Interviewer: The target is ribosomal RNA small subunit methyltransferase G, and the binder is a nanobody, numbered sequentially along its chain.

Target sequence: MGEFERLRFLLEQKGISLSPDKWARLEAYKSLLLLWGNRFALVSRRDLREGLEKHFADSLLISPYIAGQHVLDLGSGAGFPGIPLAIVLDDKRFTLIESRKKKCAFLREVRRELGLENIEVVNARWEDLEYEADIALARATGGVEKLLDELPHLLKKGGYLLLYSADKRLDLRPERIETIENPYRPAPFYLLFIRRD

Starting nanobody: QVQLQESGGGLVQAGGSLRLSCAASGTGYIMLPPGWYRQAPGKEREFVAAIFRSGFADYADSVKGRFTISRDNAKNTVYLQMNSLKPEDTAVYYCAVVMLDLVELRAGLYWGQGTQVTVSS

Structure prediction before any mutation:
């Protein structure tokens, strides 16, 4: 219990309570990243020194906002937020999209090792894919305008892009903005809800 | 309670071979991808090798072609075959495993106590 004790209290204060088996899988995933993640360029040396709890908190604090049944994790990388969300929202399907072959190999081994039946790992650029998902998850980076242009190919009508951002990005005309306070980080981040018409 | 039993270290001449083993004891545990790290005096602990349940293995560049990692899932044991040993391989070798406890529903990272490998010229 001690590895995630602070995170558990944080989540419980936000009304997020997880069963012991979900905590065990989160702990296993963290341990796999600590041992092997750097070899696959998934975690930095800074992450290893500072701990990974900030990334778990970023992922899990948005779990109440995940609606629908099919979620895309665009550019999944180390599997944040896709893997932690798939562990805790085990009734939803997660498609983790990652363009780097070695990162996908690691994510597929994580899926196998943790028995995550609700995850699919896709080695591709999301620009090249067609889906009708309910939710797409991404981080605000350079090129977000390209992502907005691709939403009709990734989401069903009425679906949402949930975009992690340091700024409110009112220029993107989000339908909804949630401020997410993560005590493991010096400042809050914003979750921007962008609807596919 | 998980305990790791490391063995196989010792003193060997350059060019020689050693086989390390690490067995996880205890009931109700599943060993997730295990591996080996090593630490020479005054240096940071460094990655040596890891192996996934699928058989996929990864190695540090400095040991590729000389070291082979393998695992026996039924025995929760990982092995490191070290061939063509060099003085630069001298270090304490640590088994590292992630163990999933099916009874207590917990997981954690466990390190062995370390086994000394000394390669003399």
């Amino acid at each position: 219990m001690g590895e995630f004790e602070r995170l558990r209290f944080l989540l419980e204060q936000k009304g997020i309570s997880l069963s012991p088996d979900k905590w065990a899988r989160l702990e296993a995933y963290k341990s796999l990243l600590l041992l092997w993640g750097n070899r696959f360029a998934l975690v930095s040396r800074r992450d290893l020194r500072e701990g990974l709890e900030k990334h778990f908190a970023d992922s899990l604090l948005i779990s109440p906002y995940i609606a629908g049944q099919h979620v895309l994790d665009l550019g999944s990388g180390a599997g944040f937020p896709g893997i932690p969300l798939a562990i805790v929202l085990d009734d939803k399907r997660f498609t983790l999209i990652e363009s780097r072959k070695k990162k996908c190999a690691f994510l597929r081994e994580v899926r196998r090792e943790l028995g995550l039946e609700n995850i699919e790992v896709v080695n591709a650029r999301w620009e090249d894919l067609e889906y009708e998902a309910d939710i797409a998850l991404a981080r605000a980076t350079g090129g977000v305008e390209k992502l907005l242009d691709e939403l009709p190919h990734l989401l069903k009508k009425g679906g949402y892009l949930l975009l992690y951002s340091a700024d409110k990005r009112l220029d993107l005309r989000p339908e909804r903005i949630e401020t997410i306070e993560n005590p493991y980080r010096p400042a809050p981040f914003y979750l921007l809800f962008i609807r596919r018409d | 309670q998980v305990q790791l039993q490391e063995s196989g270290g010792g003193l060997v001449q350059a060019g020689g071979s050693l086989r390390l083993s690490c067995a996880a004891s205890g009931t109700g545990y599943i060993m997730l991808p295990p591996g080996w790290y090593r630490q020479a005096p005054g240096k940071e602990r460094e990655f040596v090798a890891a192996i996934f349940r699928s058989g996929f293995a990864d190695y540090a560049d400095s040991v590729k072609g000389r070291f082979t990692i393998s695992r026996d899932n039924a025995k929760n044991t990982v092995y490191l075959q070290m061939n063509s040993l060099k003085p630069e391989d001298t270090a304490v070798y640590y088994c590292a495993v992630v163990m999933l406890d099916l009874v207590e529903l917990r997981a954690g990272l466990y390190w062995g106590q370390g086994t000394q490998v000394t390669v003399s010229s």

Where do they meet?

Designer: On a mostly helical surface, where the target's Leu32, Leu35, Trp36 and Phe40 lie among charged residues such as Glu27, Arg39, Glu109 and Glu113. All structures and binding changes here come from computation, not measurement.

Interviewer: How does the binder replacement pair Tyr59→Glu/Ala107→His affect the bound state?

Designer: It is predicted to be destabilised. In CDR2, Glu59 keeps the backbone hydrogen bond to target Arg39. In CDR3, His107 still bonds to target Glu27, but no longer through its backbone, and leaves Ala28. The ring may be too bulky there.

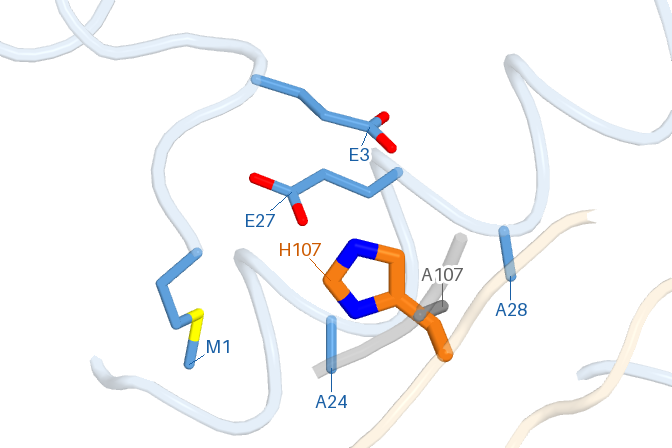
Ala107→His near target Glu27 and Ala28, with the old side chain gray, the new one orange and target residues blue. Each close-up shows one of several predicted models, with close polar atoms joined by dashes; the discussion ignores those that don't recur across predictions.

Interviewer: Predict the consequence of Ala96→Gln/Arg106→Thr for engagement.

Designer: Probably much weaker engagement. CDR3's Ala96 rests against target Leu35, which polar Gln96 only grazes, and binder Val98 loses target Leu32. Position 106 makes little contact either way, so disturbed hydrophobic packing is the likelier cause.

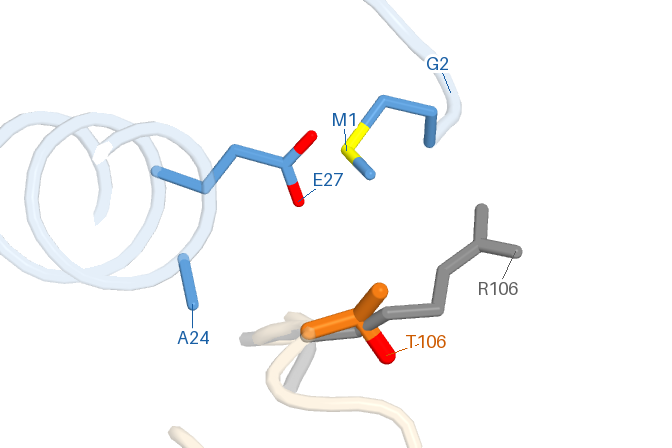
Arg106→Thr near target Met1, Ala24 and Glu27.

Interviewer: Might Ser54→Asp/Leu100→Arg be expected to bind more poorly?

Designer: Yes, far poorer binding is expected. CDR2's Ser54 hydrogen-bonds to target Glu109, whereas Asp54 sets a negative charge beside it. CDR3's Arg100 likewise approaches target Arg25. Repulsion plausibly outweighs their new links to target Arg112 and Glu113.

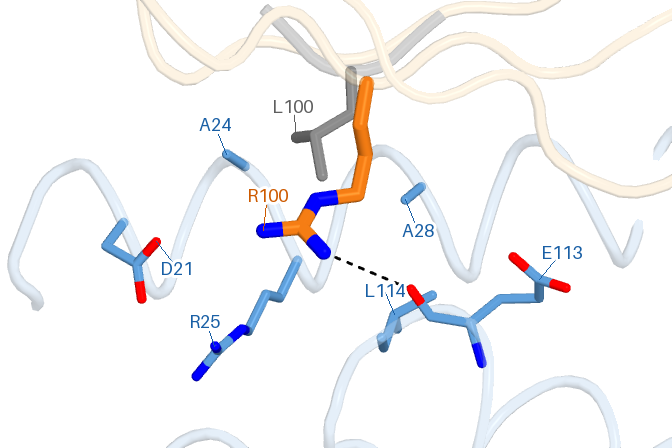
Leu100→Arg near target Arg25, Ala28 and Glu113.

Interviewer: How would Gly35→Ala/Leu109→Lys change engagement?

Designer: It weakens predicted engagement sharply. CDR3's Leu109 packs against target Leu35, while Lys109 only brushes it, and binder Val98 again loses target Leu32. CDR1's position 35 is marginal in both forms. Either replacement could be responsible.

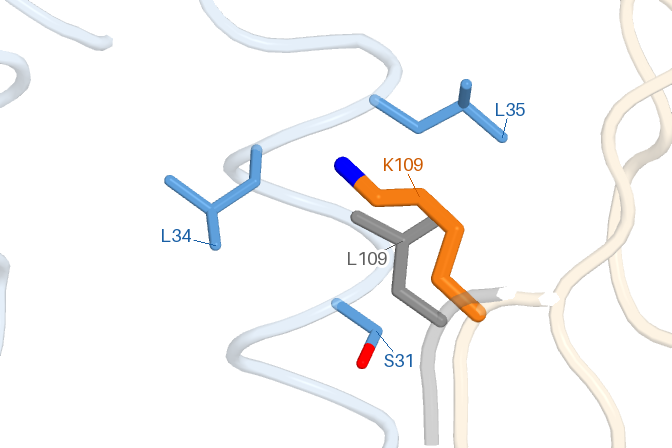
Leu109→Lys near target Ser31, Leu34 and Leu35.

Interviewer: Would Phe56→Gln/Ala96→Glu be worth keeping?

Designer: No, predicted binding declines steeply, and no reliable arrangement emerges. In the parent sequence, CDR2's Phe56 meets target Phe40 and Ala96 meets target Leu35. Making both polar presumably undermines two hydrophobic contacts at once.

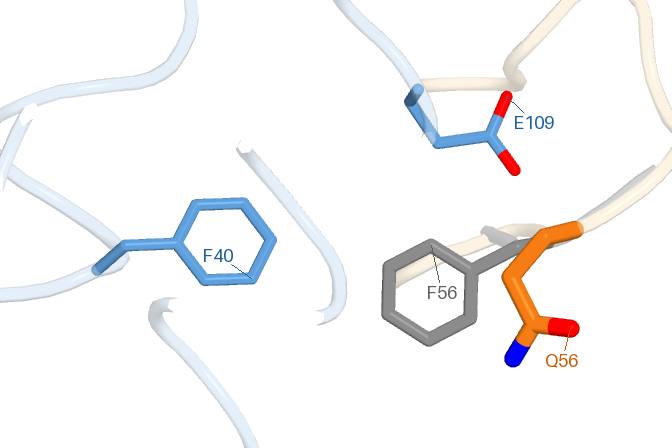
Phe56→Gln near target Phe40 and Glu109.

Interviewer: What does Pro33→Ala/Leu102→Ser do to the bound state?

Designer: It is greatly stabilised in the prediction, and this becomes the parent sequence. CDR1's Ala33 packs less widely than proline but keeps target Trp36 and adds a backbone hydrogen bond to Glu113. Binder Phe52 and Arg53 also gain contacts with that glutamate. Removing proline frees a backbone NH, which may help, though Ser102 could contribute despite having no lasting target contact.

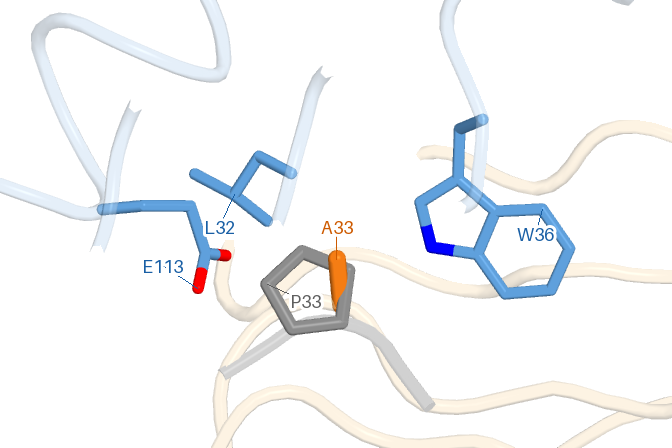
Pro33→Ala near target Leu32, Trp36 and Glu113.

Interviewer: What do you predict for Arg106→Leu/Ala107→Ser?

Designer: Probably weaker engagement. Ser107 hydrogen-bonds to the backbone of target Ala24 and Ala28 but gives up Glu27, and Leu106 loses arginine's faint contact with it too. The new bonds apparently do not compensate.

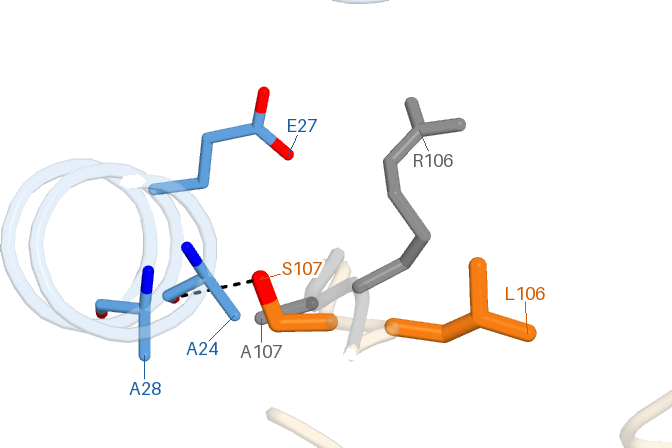
Arg106→Leu/Ala107→Ser near target Ala24, Glu27 and Ala28.

Interviewer: Should Val98→Ser/Ala107→Leu bind more poorly?

Designer: Yes, much poorer binding is expected. Val98 covers target Ala28, Ser31 and Leu32, whereas serine offers only a hydrogen bond to Ser31. Leu107 packs against the helix but loses the backbone bond to target Glu27. Stripping away valine's nonpolar surface may be costly.

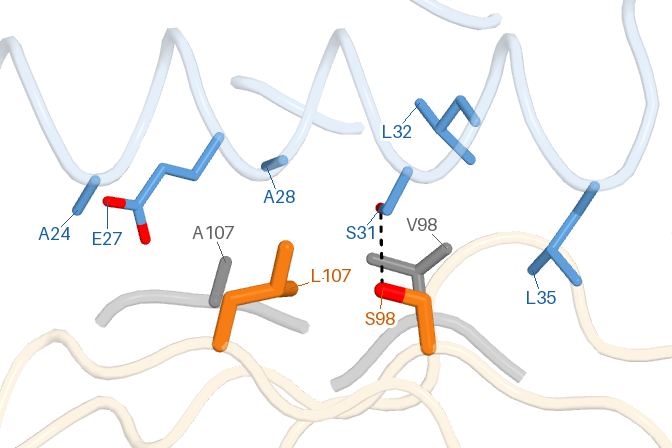
Val98→Ser/Ala107→Leu near target Glu27, Ala28, Ser31 and Leu32.

Interviewer: How would Phe56→Val/Ala107→Val alter engagement?

Designer: It greatly weakens modelled engagement. Val56 retains target Glu109 but no longer reaches Phe40. Val107 adds target Ala24 yet loses the Glu27 backbone bond. Alanine may simply fit best against this helix, although its replacements always come paired with another change.

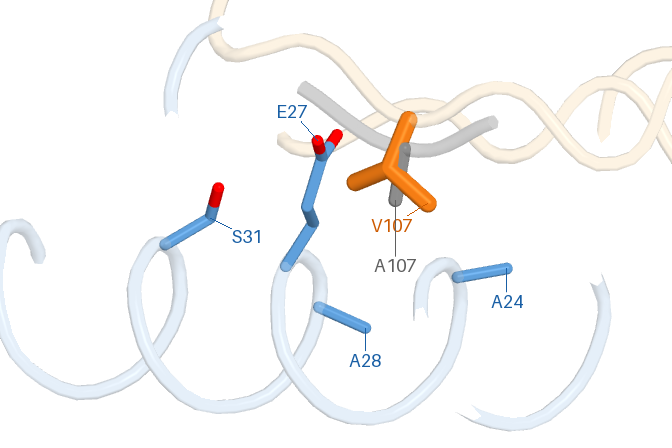
Ala107→Val near target Ala24, Glu27 and Ala28.

Interviewer: Is Phe52→Arg/Asp58→Tyr worth adopting?

Designer: No, predicted binding declines. In CDR2, Phe52 lies against target Phe40, Phe106, Glu109 and Glu113. Arg52 trades this for a salt bridge to Glu109, uncomfortably near Arg112. Tyr58 also turns to Glu109, abandoning aspartate's salt bridge with target Arg39. The new polar contacts seem a poor exchange.

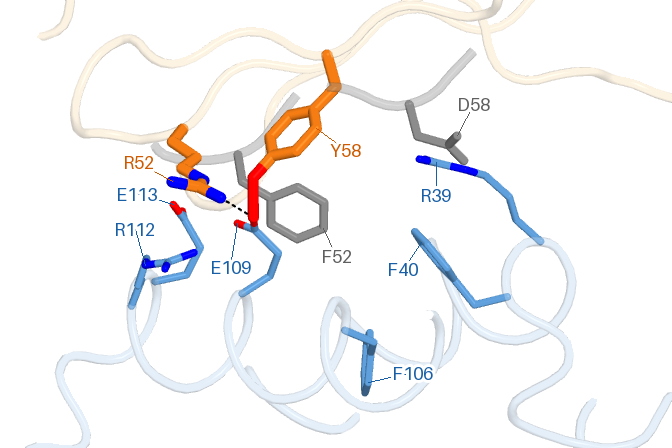
Phe52→Arg/Asp58→Tyr near target Arg39, Phe40, Glu109 and Arg112.

Interviewer: How would you characterise the bound state with Phe52→His/Val98→Gln?

Designer: Severely destabilised in the prediction, with no dependable placement of the binder. Both original side chains cover nonpolar target surface, around Phe106 and Leu32 respectively, which more polar ones probably suit badly.

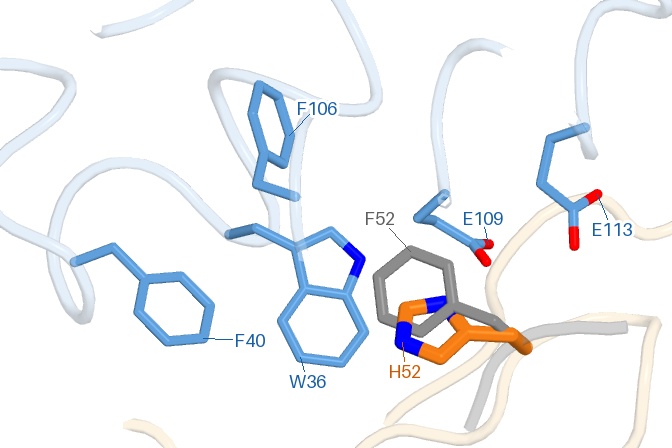
Phe52→His near target Trp36, Phe40 and Phe106.

Interviewer: Predict the consequence of Leu105→Tyr/Leu109→Lys.

Designer: Probably no real change in engagement. CDR3's Tyr105 keeps target Pro20 and adds Asp21. Lys109 now packs against target Leu34 and Leu35, perhaps through its hydrocarbon stem, so lysine is tolerable in this setting. Binder Ala107 loses its bond to target Glu27, suggesting that bond alone is not decisive.

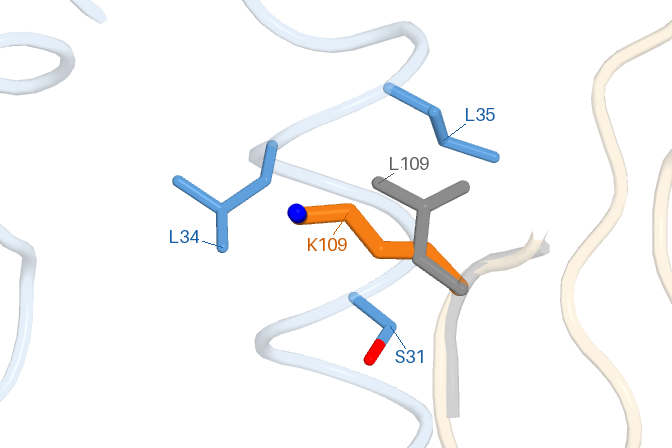
Leu109→Lys near target Ser31, Leu34 and Leu35.

Interviewer: Might Pro34→Gly/Ala50→Tyr bind more poorly?

Designer: No, it should bind better, and it becomes the parent sequence. CDR2's Tyr50 contacts target Trp36, as alanine does, and CDR1's Gly34 is as peripheral as proline. Binder Ala33 loses its backbone bonds, but Val98 gains target Leu35 and Leu109 gains Leu34. Glycine's flexibility may let the binder settle differently.

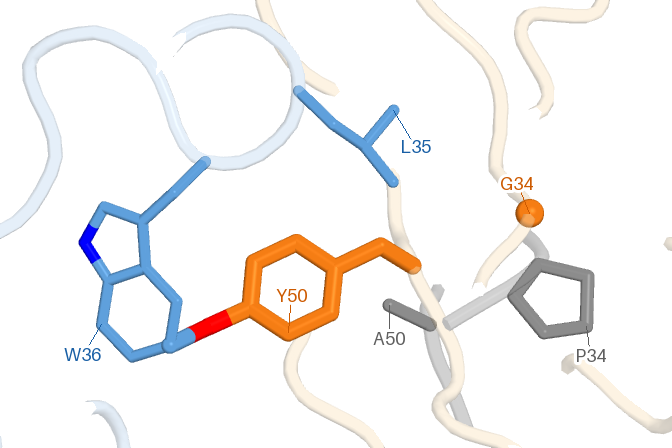
Pro34→Gly/Ala50→Tyr near target Leu35 and Trp36.

Interviewer: How would Tyr50→Ala/Leu105→Lys change engagement?

Designer: It strengthens predicted engagement, and both replacements carry forward. Lys105 keeps leucine's contact with target Pro20 and adds a salt bridge to Asp21, a plausible source of the gain. The restored Ala50 touches target Leu35 as well as Trp36, and binder Asp58 gains a hydrogen bond to Trp36. Tyrosine appears dispensable.

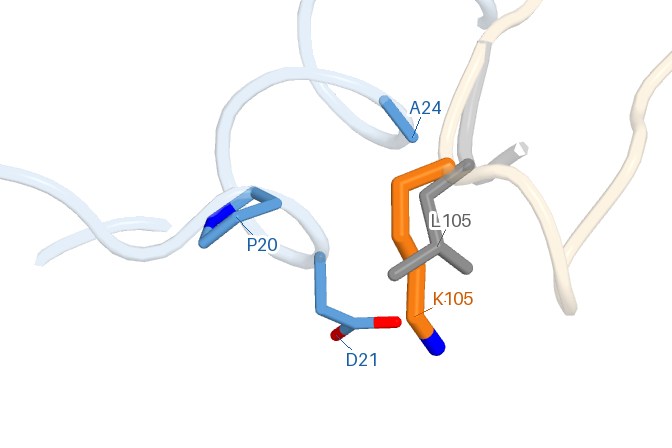
Leu105→Lys near target Pro20 and Asp21.

Interviewer: Would Leu32→Ile/Arg53→Ser be worth keeping?

Designer: Not especially, as predicted binding barely changes. CDR1's Ile32 keeps target Glu113 and adds the target's Leu32. CDR2's Ser53 loses the Glu113 salt bridge but keeps the backbone bond and hydrogen-bonds to target Arg112 and Glu113, which may compensate.

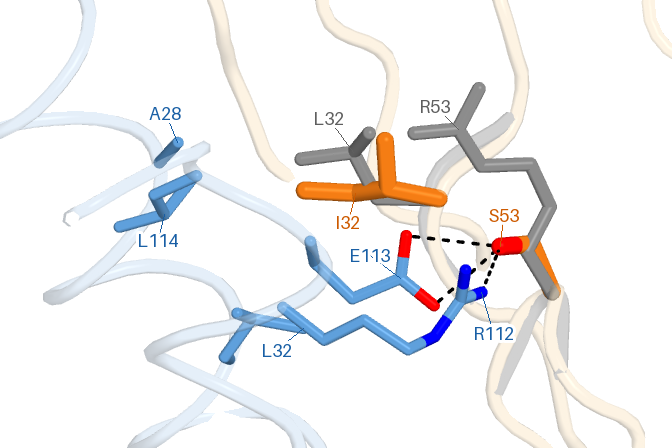
Leu32→Ile/Arg53→Ser near target Leu32, Arg112 and Glu113.

Interviewer: What is the impact of Val98→Leu/Leu109→Ser on the bound state?

Designer: It is strongly destabilised in the prediction. Both original residues cover target Ser31 and Leu35. Leu98 retains only target Leu32, and Ser109 only Leu35, losing Leu34 and a backbone bond to Ser31. Binder Tyr37 and Ala50 also stop packing against Leu35, so this hydrophobic cluster seems to loosen.

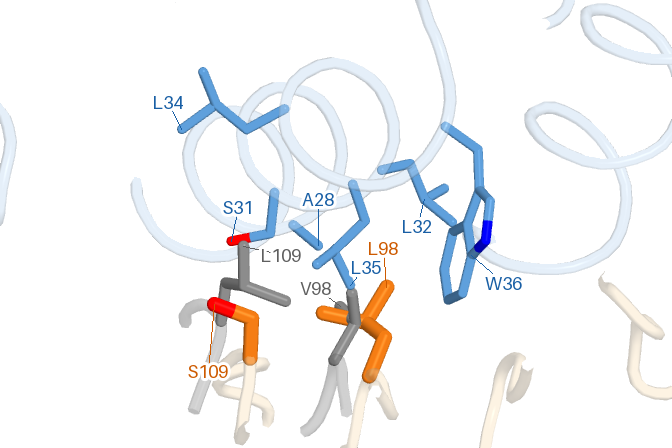
Val98→Leu/Leu109→Ser near target Ser31, Leu32, Leu34 and Leu35.

Interviewer: What do you predict for Arg53→Tyr/Ser54→His?

Designer: Probably unchanged engagement. The salt bridge to target Glu113 and hydrogen bond to Glu109 disappear, but both new residues bond to Glu113 through their backbones, and His54 leans on target Arg112. The main chain may matter more than the side chains here.

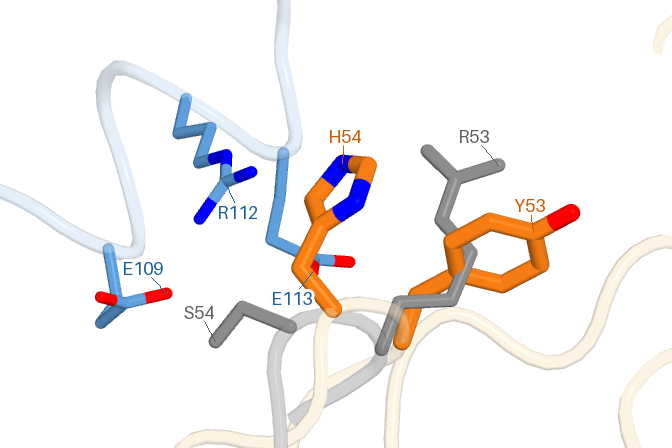
Arg53→Tyr/Ser54→His near target Glu109, Arg112 and Glu113.

Interviewer: Might Asp58→Asn/Val98→Leu be expected to bind more poorly?

Designer: Yes, poorer binding is expected. Neutral Asn58 reduces the salt bridge with target Arg39 to a hydrogen bond and loses the bond to Trp36. Leu98 gains target Ala28 but again loses Leu35. Either change could explain the decline.

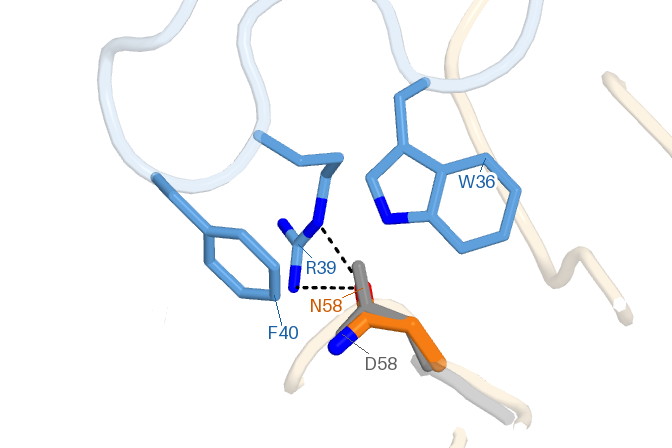
Asp58→Asn near target Trp36, Arg39 and Phe40.

Interviewer: Which design comes out best overall?

Designer: The one carrying Pro33→Ala/Pro34→Gly/Leu102→Ser/Leu105→Lys. It is predicted to bind far better than the starting nanobody, with a confidently modelled interface.

Final sequence: QVQLQESGGGLVQAGGSLRLSCAASGTGYIMLAGGWYRQAPGKEREFVAAIFRSGFADYADSVKGRFTISRDNAKNTVYLQMNSLKPEDTAVYYCAVVMLDSVEKRAGLYWGQGTQVTVSS

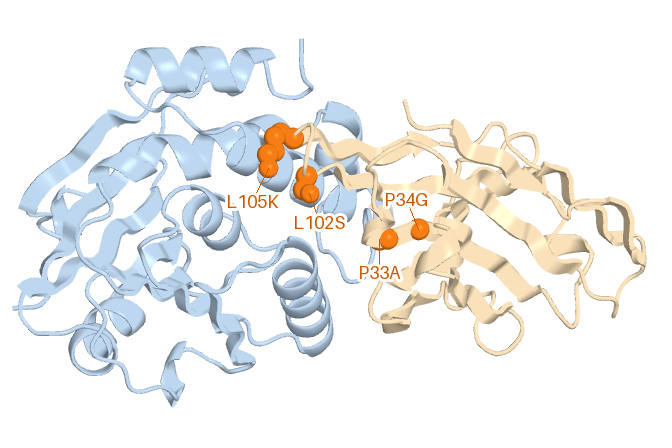
The whole final complex, with the target pale blue, the binder pale orange and side chains that differ from the start as orange spheres.

Interviewer: What does this target want from a binder?

Designer: The predictions favor close nonpolar packing around target Leu32, Leu35 and Trp36, supplied by binder Ala33, Tyr37, Ala50, Phe52, Val98 and Leu109. They favor aromatic rings at binder positions 52 and 56, alanine at 96 and 107, and small residues in place of the prolines at 33 and 34. Around that core they favor matched charges, with binder Asp58 against target Arg39 and Lys105 against Asp21. Binder positions 53 and 54 look adaptable while a backbone bond to target Glu113 remains.

They disfavor polar residues at 52, 96 and 98, leucine at 98, anything larger than alanine at 107, and like charges beside target Glu109 or Arg25. Because the replacements come in pairs, each single-position preference remains an inference.